A lone tyrosine, in a loop near the amino terminus, marks the site examined here on a BppU N-terminal domain-containing protein from an Acidobacteriota bacterium. Beside it lie strands bearing both hydrophobic and acidic side chains.

Target sequence: MPAGIYNFTCDQGATFERVIEITNYDDSIVDLSGKTGRMQVRKDIESASALIELTTENNRMTFDSNAGSITLLISAADTAALQFSGIYDLEVVSSDGTVDRVLQGIFDLDENVTT

Starting antibody Fv: VH: EVQLQESGPSLVKPSQTLSLTCSVTGDSIKNRAWSWIRKFPGNKLEYMGYIFEKGRKSYHPSLKSRISITRDTSKNQHYLQLSSVTTEDTATYYCANFSLKYWGEGTLVTVSA VL: DIVLTQSPATLSVTPGDSVSLSCRASQSVQNELHWYQQKSHESPRLLIKYASESVSGIPSRFSGSGSGTDFTLSINSVETEDFGMYFCQQSLLMPPTFGGGTKLEIK

Folding the sequences together gives this model.
Amino acid sequence: MPAGIYNFTCDQGATFERVIEITNYDDSIVDLSGKTGRMQVRKDIESASALIELTTENNRMTFDSNAGSITLLISAADTAALQFSGIYDLEVVSSDGTVDRVLQGIFDLDENVTT
Amino acid sequence: EVQLQESGPSLVKPSQTLSLTCSVTGDSIKNRAWSWIRKFPGNKLEYMGYIFEKGRKSYHPSLKSRISITRDTSKNQHYLQLSSVTTEDTATYYCANFSLKYWGEGTLVTVSA
Amino acid sequence: DIVLTQSPATLSVTPGDSVSLSCRASQSVQNELHWYQQKSHESPRLLIKYASESVSGIPSRFSGSGSGTDFTLSINSVETEDFGMYFCQQSLLMPPTFGGGTKLEIK
């Protein structure tokens, strides 16, 4: 499954929460059961470390297998600490180790004017 | 606060290349994405494209053969070039950030013989 | 491309009136619908993001509602400074697209 292009905008200092509906090419719901996910936001493709990482293990990503949806969540404190926009991939990892890149794009950071 | 300002010629002859500069103050353009939008007579707004970095940019499909968006981080500027213009390219051109929250003042470009 | 259709094209009101502006999308844009105001000789000004989220520095008389394909911008007790053009814009799919606008004018 090729990665869809999806761009996020995050307001610095505000809670970031986005629900993403993922479907197969035939419009069927993607099976997320028993799978894990990760999304790394990096300043550029060659950066050694992520600006922030969202995973099903760190409370920043939740799968809803019935809806075929992924919820992304970054706390207001964590978005306040971000300084740069970045690029990202979102990957779903199956129990057999298969990695599917389901989304890619820009993670755009808007500065909080009320800081 | 981020501020954007367009500059460039206000009159361009048909078949020439329209070239505009967006100067950004209040933040570095590095590691951020920047957009160009135009508004035609009659209030039609058209998203033209964005640049994040040299290898990561996107253009409106109808403009893809004639448009180039580039940047120079040392000058904190990004640029629009639109080749082979016609009178139908007469519009007010805006630069903006990626989320279209911060807009420049806009610059009217008239394409006329 | 996702087509956004705004209605009415022109809305003539008296200051103090409350008004609603409509934006309809040709396919679902979820909540990725944003509202802008543009006065003569000015650049667009973001009023509402993600259908209903407030924007810092925007008067509270502006509010938004809707999801999917049908969206509304409401202005409670219009002030003289509110007259101008209003545009909706979707950000779900590239390229982002804008509605044709609603002109809010004094009666």

All structures were computed, and changes in binding were judged from a model's score without any experiment. Antibody residues are prefixed HC (heavy chain) or LC (light chain) and numbered sequentially along each; unprefixed residues belong to the target. Each candidate was made from, and compared with, the best design so far, termed the parent.

## Candidate 1

With HC Arg32Tyr + HC Asn97Pro + LC Lys49Phe + LC Leu92Asp, predicted binding was greatly reduced, and no reliable pose emerged. In the parent, HC Arg32 and LC Lys49 formed salt bridges with Glu111 and Asp11, HC Asn97 hydrogen-bonded to Asp110, and LC Leu92 rested against Tyr6. Removing positive charge and hydrogen-bond donors probably suited this acidic surface poorly.

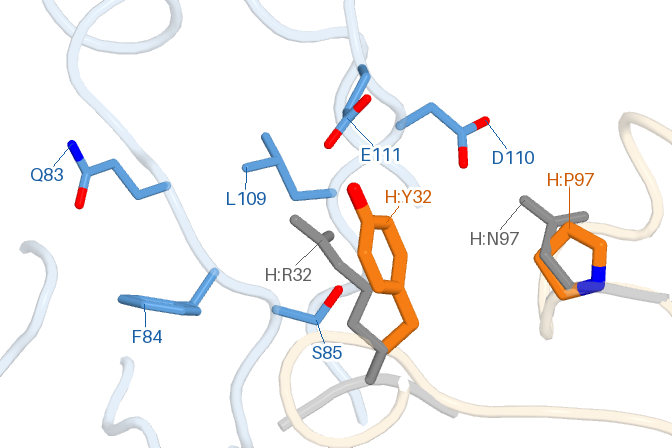
HC Arg32Tyr + HC Asn97Pro overlaid on the parent's pose near Gln83, Asp110 and Glu111, with old side chains gray, new ones orange and target residues blue. The close-ups each come from a single predicted structure, whose polar contacts are dashed; some don't hold up in repeat predictions, and the text doesn't count them.

## Candidate 2

HC Tyr50Ile + HC Tyr102Met + LC Glu32Gly + LC Met94Gln was far inferior by the score and could not be placed confidently. HC Tyr50 had packed against Ile106, and LC Glu32 had made a hydrogen bond to Tyr6 that a glycine cannot reproduce. The other two positions only grazed the target, making them less obvious causes.

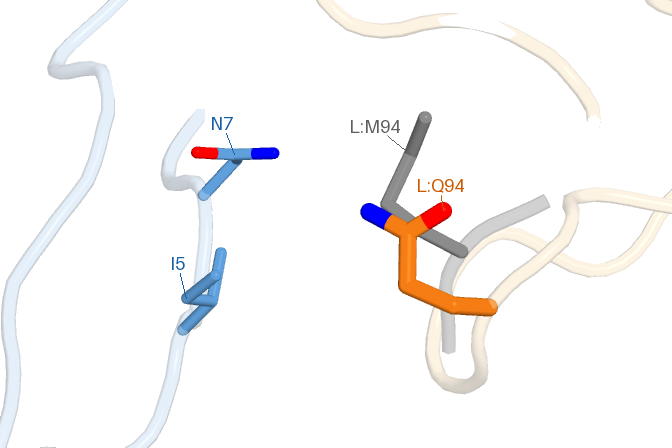
LC Met94Gln overlaid on the parent's pose beside Ile5 and Asn7.

## Candidate 3

HC Phe98Gly + LC Ser56Ala was much less likely to bind, by the model, and its pose was uncertain. The CDR-H3 phenylalanine had covered Asn7, Ile106 and Asp108, whereas LC Ser56 had no stable contact. Loss of a central side chain was the likelier explanation.

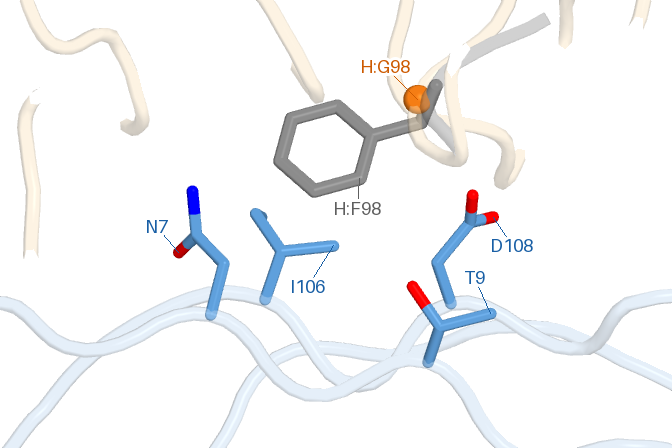
HC Phe98Gly with Asn7, Thr9, Ile106 and Asp108.

## Candidate 4

LC Gln30Ile alone was expected to reduce affinity, and it gave no dependable pose. The CDR-L1 glutamine had merely brushed Tyr6, Val19 and Glu21, so the contacts did not explain the loss.

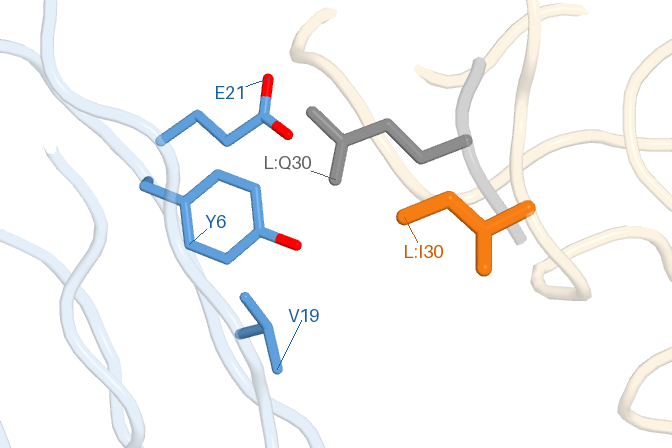
LC Gln30Ile with Tyr6, Val19 and Glu21.

## Candidate 5

HC Phe98Lys + LC Lys49Tyr sharply reduced predicted binding and left the pose unresolved. Lysine might have complemented Asp108, but it replaced a ring that also packed against hydrophobic Ile106. The framework substitution meanwhile removed the charge paired with Asp11, so either could have been responsible.

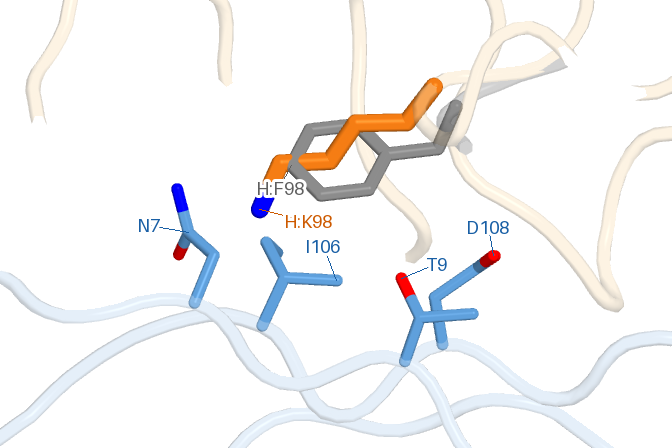
HC Phe98Lys overlaid on the parent's pose among Asn7, Thr9, Ile106 and Asp108.

## Candidate 6

The model rated HC Asn31Arg + HC Phe52Tyr + LC Lys49Glu + LC Ser56Ala much less likely to bind and found no convincing pose. HC Asn31 had lain against Lys43 and Phe84, and HC Phe52 against Ser85, Gly86, Ile87 and Ile106. Arginine near Lys43, a hydroxyl on that largely nonpolar patch and glutamate facing Asp11 were all plausible liabilities.

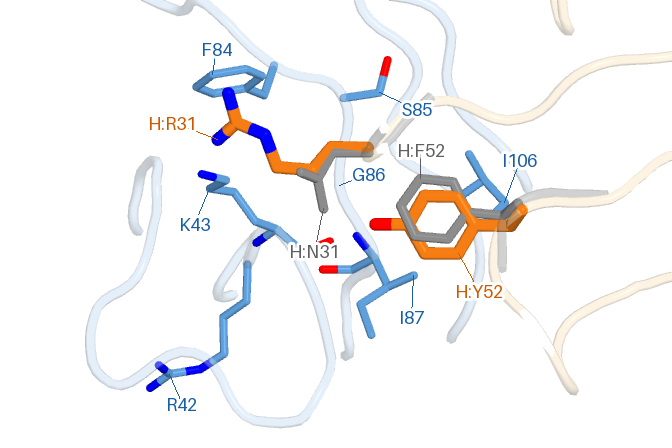
HC Phe52Tyr + HC Asn31Arg overlaid on the parent's pose near Lys43, Phe84, Ile87 and Ile106.

## Candidate 7

HC Asn31Asp + HC Tyr102Asn was inferior by the score, with no trustworthy pose. HC Asn31 had hydrogen-bonded to the Lys43 backbone, and aspartate, though similar in shape, lacks the amide donor. HC Tyr102 had only skimmed Glu111 and Val113, but its part could not be separated.

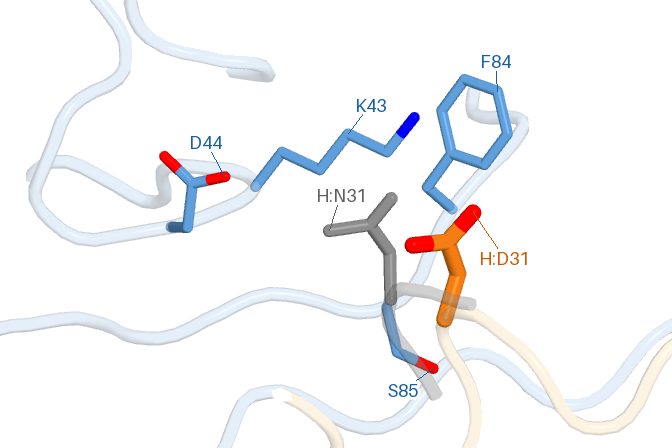
HC Asn31Asp with Lys43, Asp44, Phe84 and Ser85.

## Candidate 8

HC Arg32Leu + LC Lys49Arg + LC Tyr50Asn + LC Ser56Tyr was expected to reduce affinity substantially, and the model settled on no pose. Leucine could not replace the bonds from HC Arg32 to Glu111 and the Gln83 backbone. LC Tyr50 had both packed against and hydrogen-bonded to Arg18, a role for which asparagine was perhaps too short.

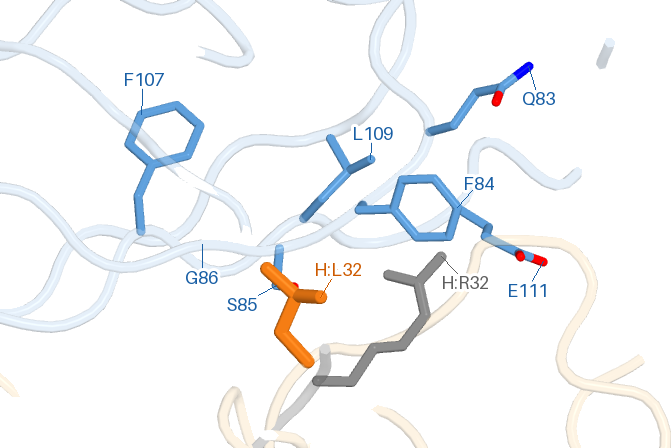
HC Arg32Leu overlaid on the parent's pose near Gln83, Leu109 and Glu111.

## Candidate 9

For HC Glu53Asn + LC Gln30Asn, predicted binding fell steeply and the placement was unreliable. Both original residues were peripheral, HC Glu53 grazing Asp44 and Ile87 and LC Gln30 the surface around Glu21. Such light contacts offered no clear explanation.

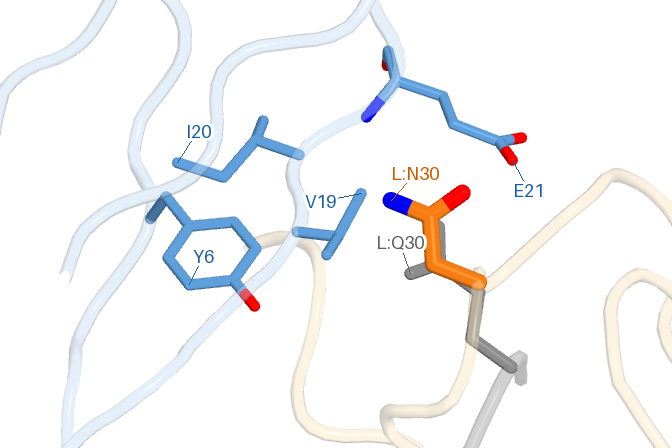
LC Gln30Asn with Tyr6, Val19, Ile20 and Glu21.

## Candidate 10

HC Glu53Tyr + LC Glu32Asp was far inferior by the score and lacked a credible pose. It put a bulky ring at the rim near Asp44 and shortened the acid that had hydrogen-bonded to Tyr6. Neither effect was isolated.

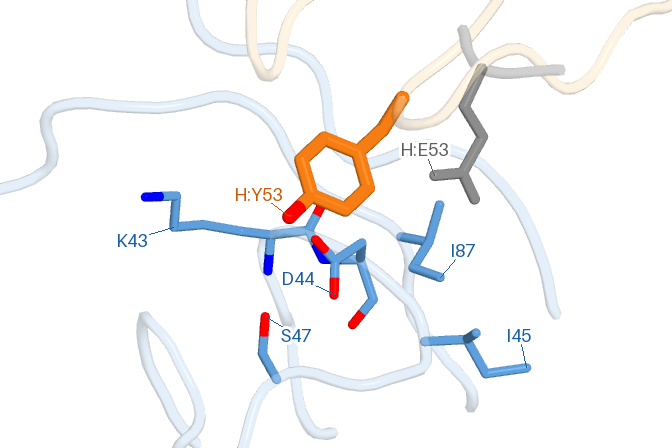
HC Glu53Tyr overlaid on the parent's pose near Lys43, Asp44, Ile45 and Ile87.

## Candidate 11

HC Ala33Met + HC Asn97Tyr + HC Phe98Leu + LC Gln30Ser was far less likely to bind, by the model, and could not be positioned with confidence. Leucine kept the hydrophobic character of HC Phe98. However, methionine added bulk beside Ile106 and Asp108, and tyrosine replaced the small amide bonded to Asp110, so crowding was a possible cause.

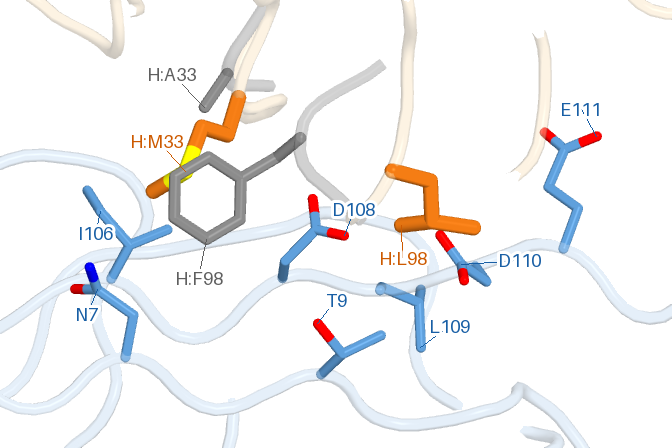
HC Phe98Leu + HC Ala33Met overlaid on the parent's pose near Asn7, Ile106, Asp108 and Asp110.

## Candidate 12

HC Arg56Tyr alone improved predicted binding and became the parent. The CDR-H2 arginine had packed against Ile87 and Ile106. Tyrosine kept that packing, extended it to Gly105 and hydrogen-bonded to the glycine's backbone. A neutral aromatic ring probably suited the isoleucines better than a charged side chain.

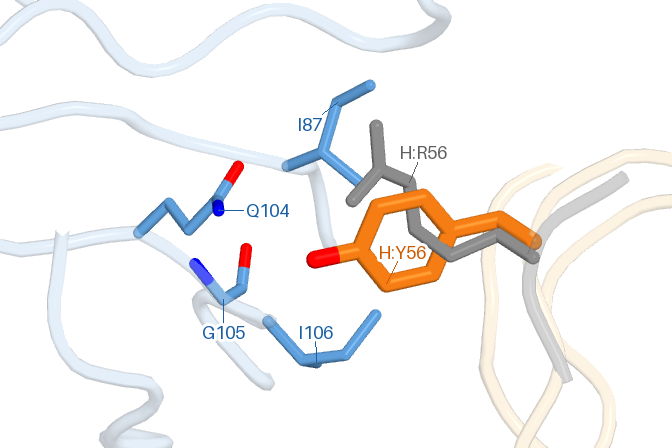
HC Arg56Tyr with Ile87, Gln104, Gly105 and Ile106.

## Candidate 13

HC Arg32Lys + HC Ala33Val + HC Phe98Leu + LC Glu32Asp was expected to enhance affinity and was carried forward. The pose shifted. Where HC Arg32 had engaged Glu111 and the Gln83 backbone, lysine formed salt bridges with Asp108 and Asp110 and bonded to the Leu109 backbone. HC Val33 packed against Ile106 and Asp108, which alanine had scarcely reached, and its backbone bonded to Asp108. HC Leu98 retained Asn7 and Asp108 but exchanged Ile106 for Thr9. LC Asp32 kept the bond to Tyr6 and added a salt bridge with Arg18.

Nearby, HC Ser28 gained hydrogen bonds to Glu111 and HC Ile29 met Leu109, while HC Asn31 lost its packing on Phe84. The benefit may have come from this closer fit of CDR-H1 along the acidic strand, but no single substitution could be credited. HC Phe98Leu and LC Glu32Asp had both appeared in inferior candidates, so their effects likely depended on the accompanying changes.

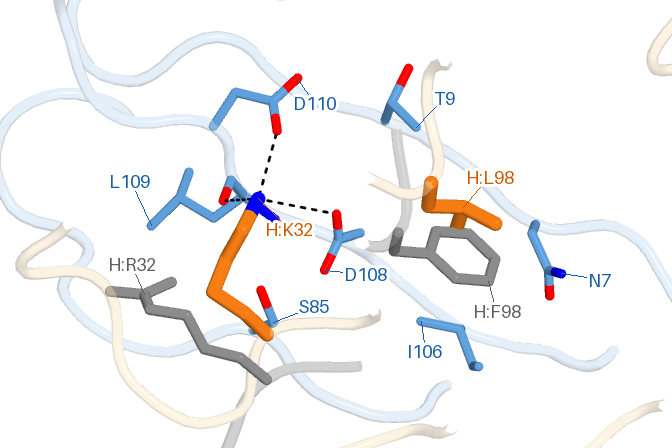
HC Arg32Lys + HC Phe98Leu with Asn7, Thr9, Asp108, Leu109 and Asp110.

## Candidate 14

With HC Gly26Ser + HC Tyr50Ser, predicted binding was greatly reduced and the pose became uncertain. HC Gly26 had made only glancing contact with Glu111, whereas HC Tyr50 had packed against Ile106 and hydrogen-bonded to Asn7. Serine was probably too short for either task. Together with candidate 2, this suggested a need for the ring, although neither tested it alone.

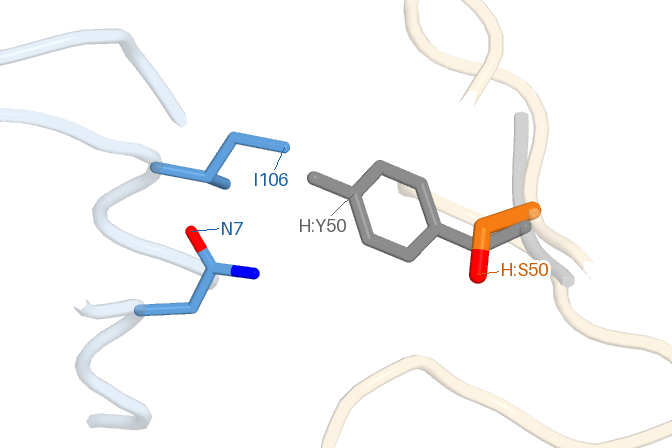
HC Tyr50Ser overlaid on the parent's pose beside Asn7 and Ile106.

## Candidate 15

HC Ser28Leu + HC Gly55Arg was superior by the score and became the parent. Leucine gave up serine's side-chain hydrogen bond to Glu111 but kept the backbone bond and packed against the glutamate. HC position 55 made no lasting contact before or after. Elsewhere, HC Asn31 regained Phe84 as HC Lys30 left it, LC Glu53 paired with Arg18, and HC Asp27 no longer lay close to the like-charged Glu111. These adjustments may have mattered as much as the new packing.

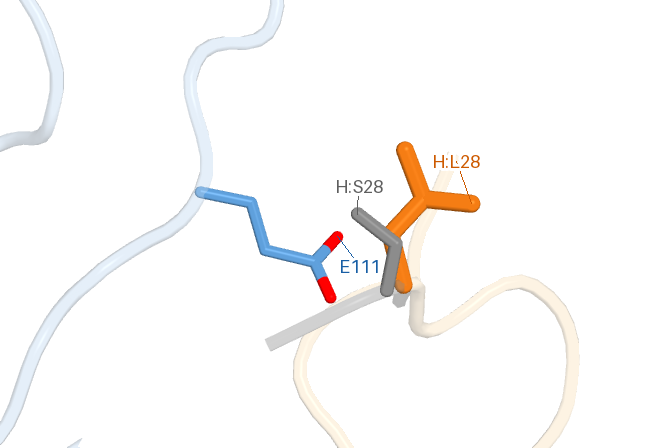
HC Ser28Leu with Glu111.

## Candidate 16

HC Asn31His was expected to reduce affinity and was not retained. Asparagine had packed against Phe84 and Ser85 and hydrogen-bonded to the Ser85 backbone. Histidine packed against Lys43 and Phe84 and bonded to Ser85 through its own backbone, while HC Lys30 returned to Phe84. Since the arginine and aspartate candidates were also inferior, a small neutral amide may fit this loop best.

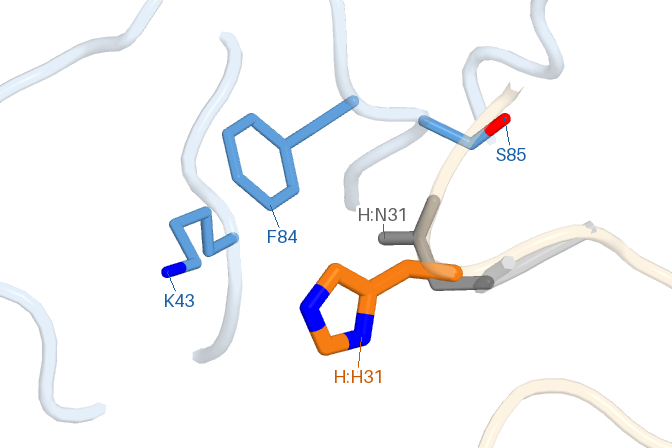
HC Asn31His with Lys43, Phe84 and Ser85.

## The resulting design and the site's preferences

Candidate 15 was the best overall, far superior to the start by the score and with a confidently modelled interface. It carried HC Ser28Leu + HC Arg32Lys + HC Ala33Val + HC Gly55Arg + HC Arg56Tyr + HC Phe98Leu + LC Glu32Asp.

Final sequence: VH: EVQLQESGPSLVKPSQTLSLTCSVTGDLIKNKVWSWIRKFPGNKLEYMGYIFEKRYKSYHPSLKSRISITRDTSKNQHYLQLSSVTTEDTATYYCANLSLKYWGEGTLVTVSA VL: DIVLTQSPATLSVTPGDSVSLSCRASQSVQNDLHWYQQKSHESPRLLIKYASESVSGIPSRFSGSGSGTDFTLSINSVETEDFGMYFCQQSLLMPPTFGGGTKLEIK

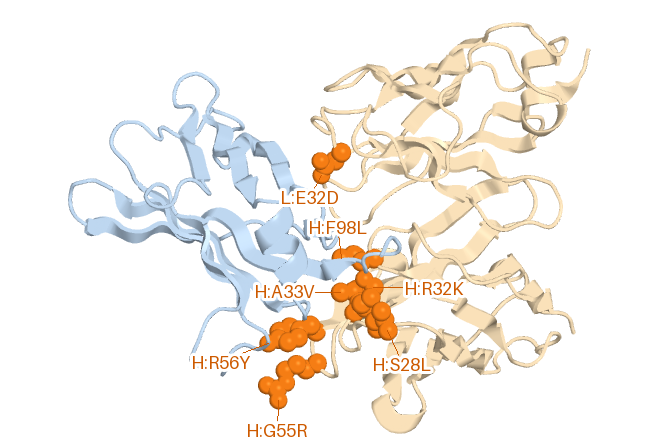
The final complex, with the target pale blue, the antibody pale orange and side chains differing from the start as orange spheres.

The predictions favored aromatic residues at HC 50, 52 and 56 over Ile87 and Ile106, flanked by moderately sized hydrophobic side chains at HC 33 and 98. Only the tyrosine at HC 56 was shown to help in isolation. Along the acidic stretch, they favored lysine at HC 32 for Asp108 and Asp110, small polar residues at HC 97 and 99 for Asp110, and leucine and isoleucine at HC 28 and 29 against Glu111. On the light chain, the preferred arrangement placed an acid at LC 32 and leucine at LC 92 on Tyr6, lysine at LC 49 opposite Asp11, and tyrosine at LC 50 and glutamate at LC 53 beside Arg18.

The predictions argued against replacing HC Asn31 or LC Gln30. More tentatively, because the evidence came from combined substitutions, they disfavored shrinking HC Tyr50, placing glycine or a charge at HC 98, and removing the positive charges that faced the target's acids.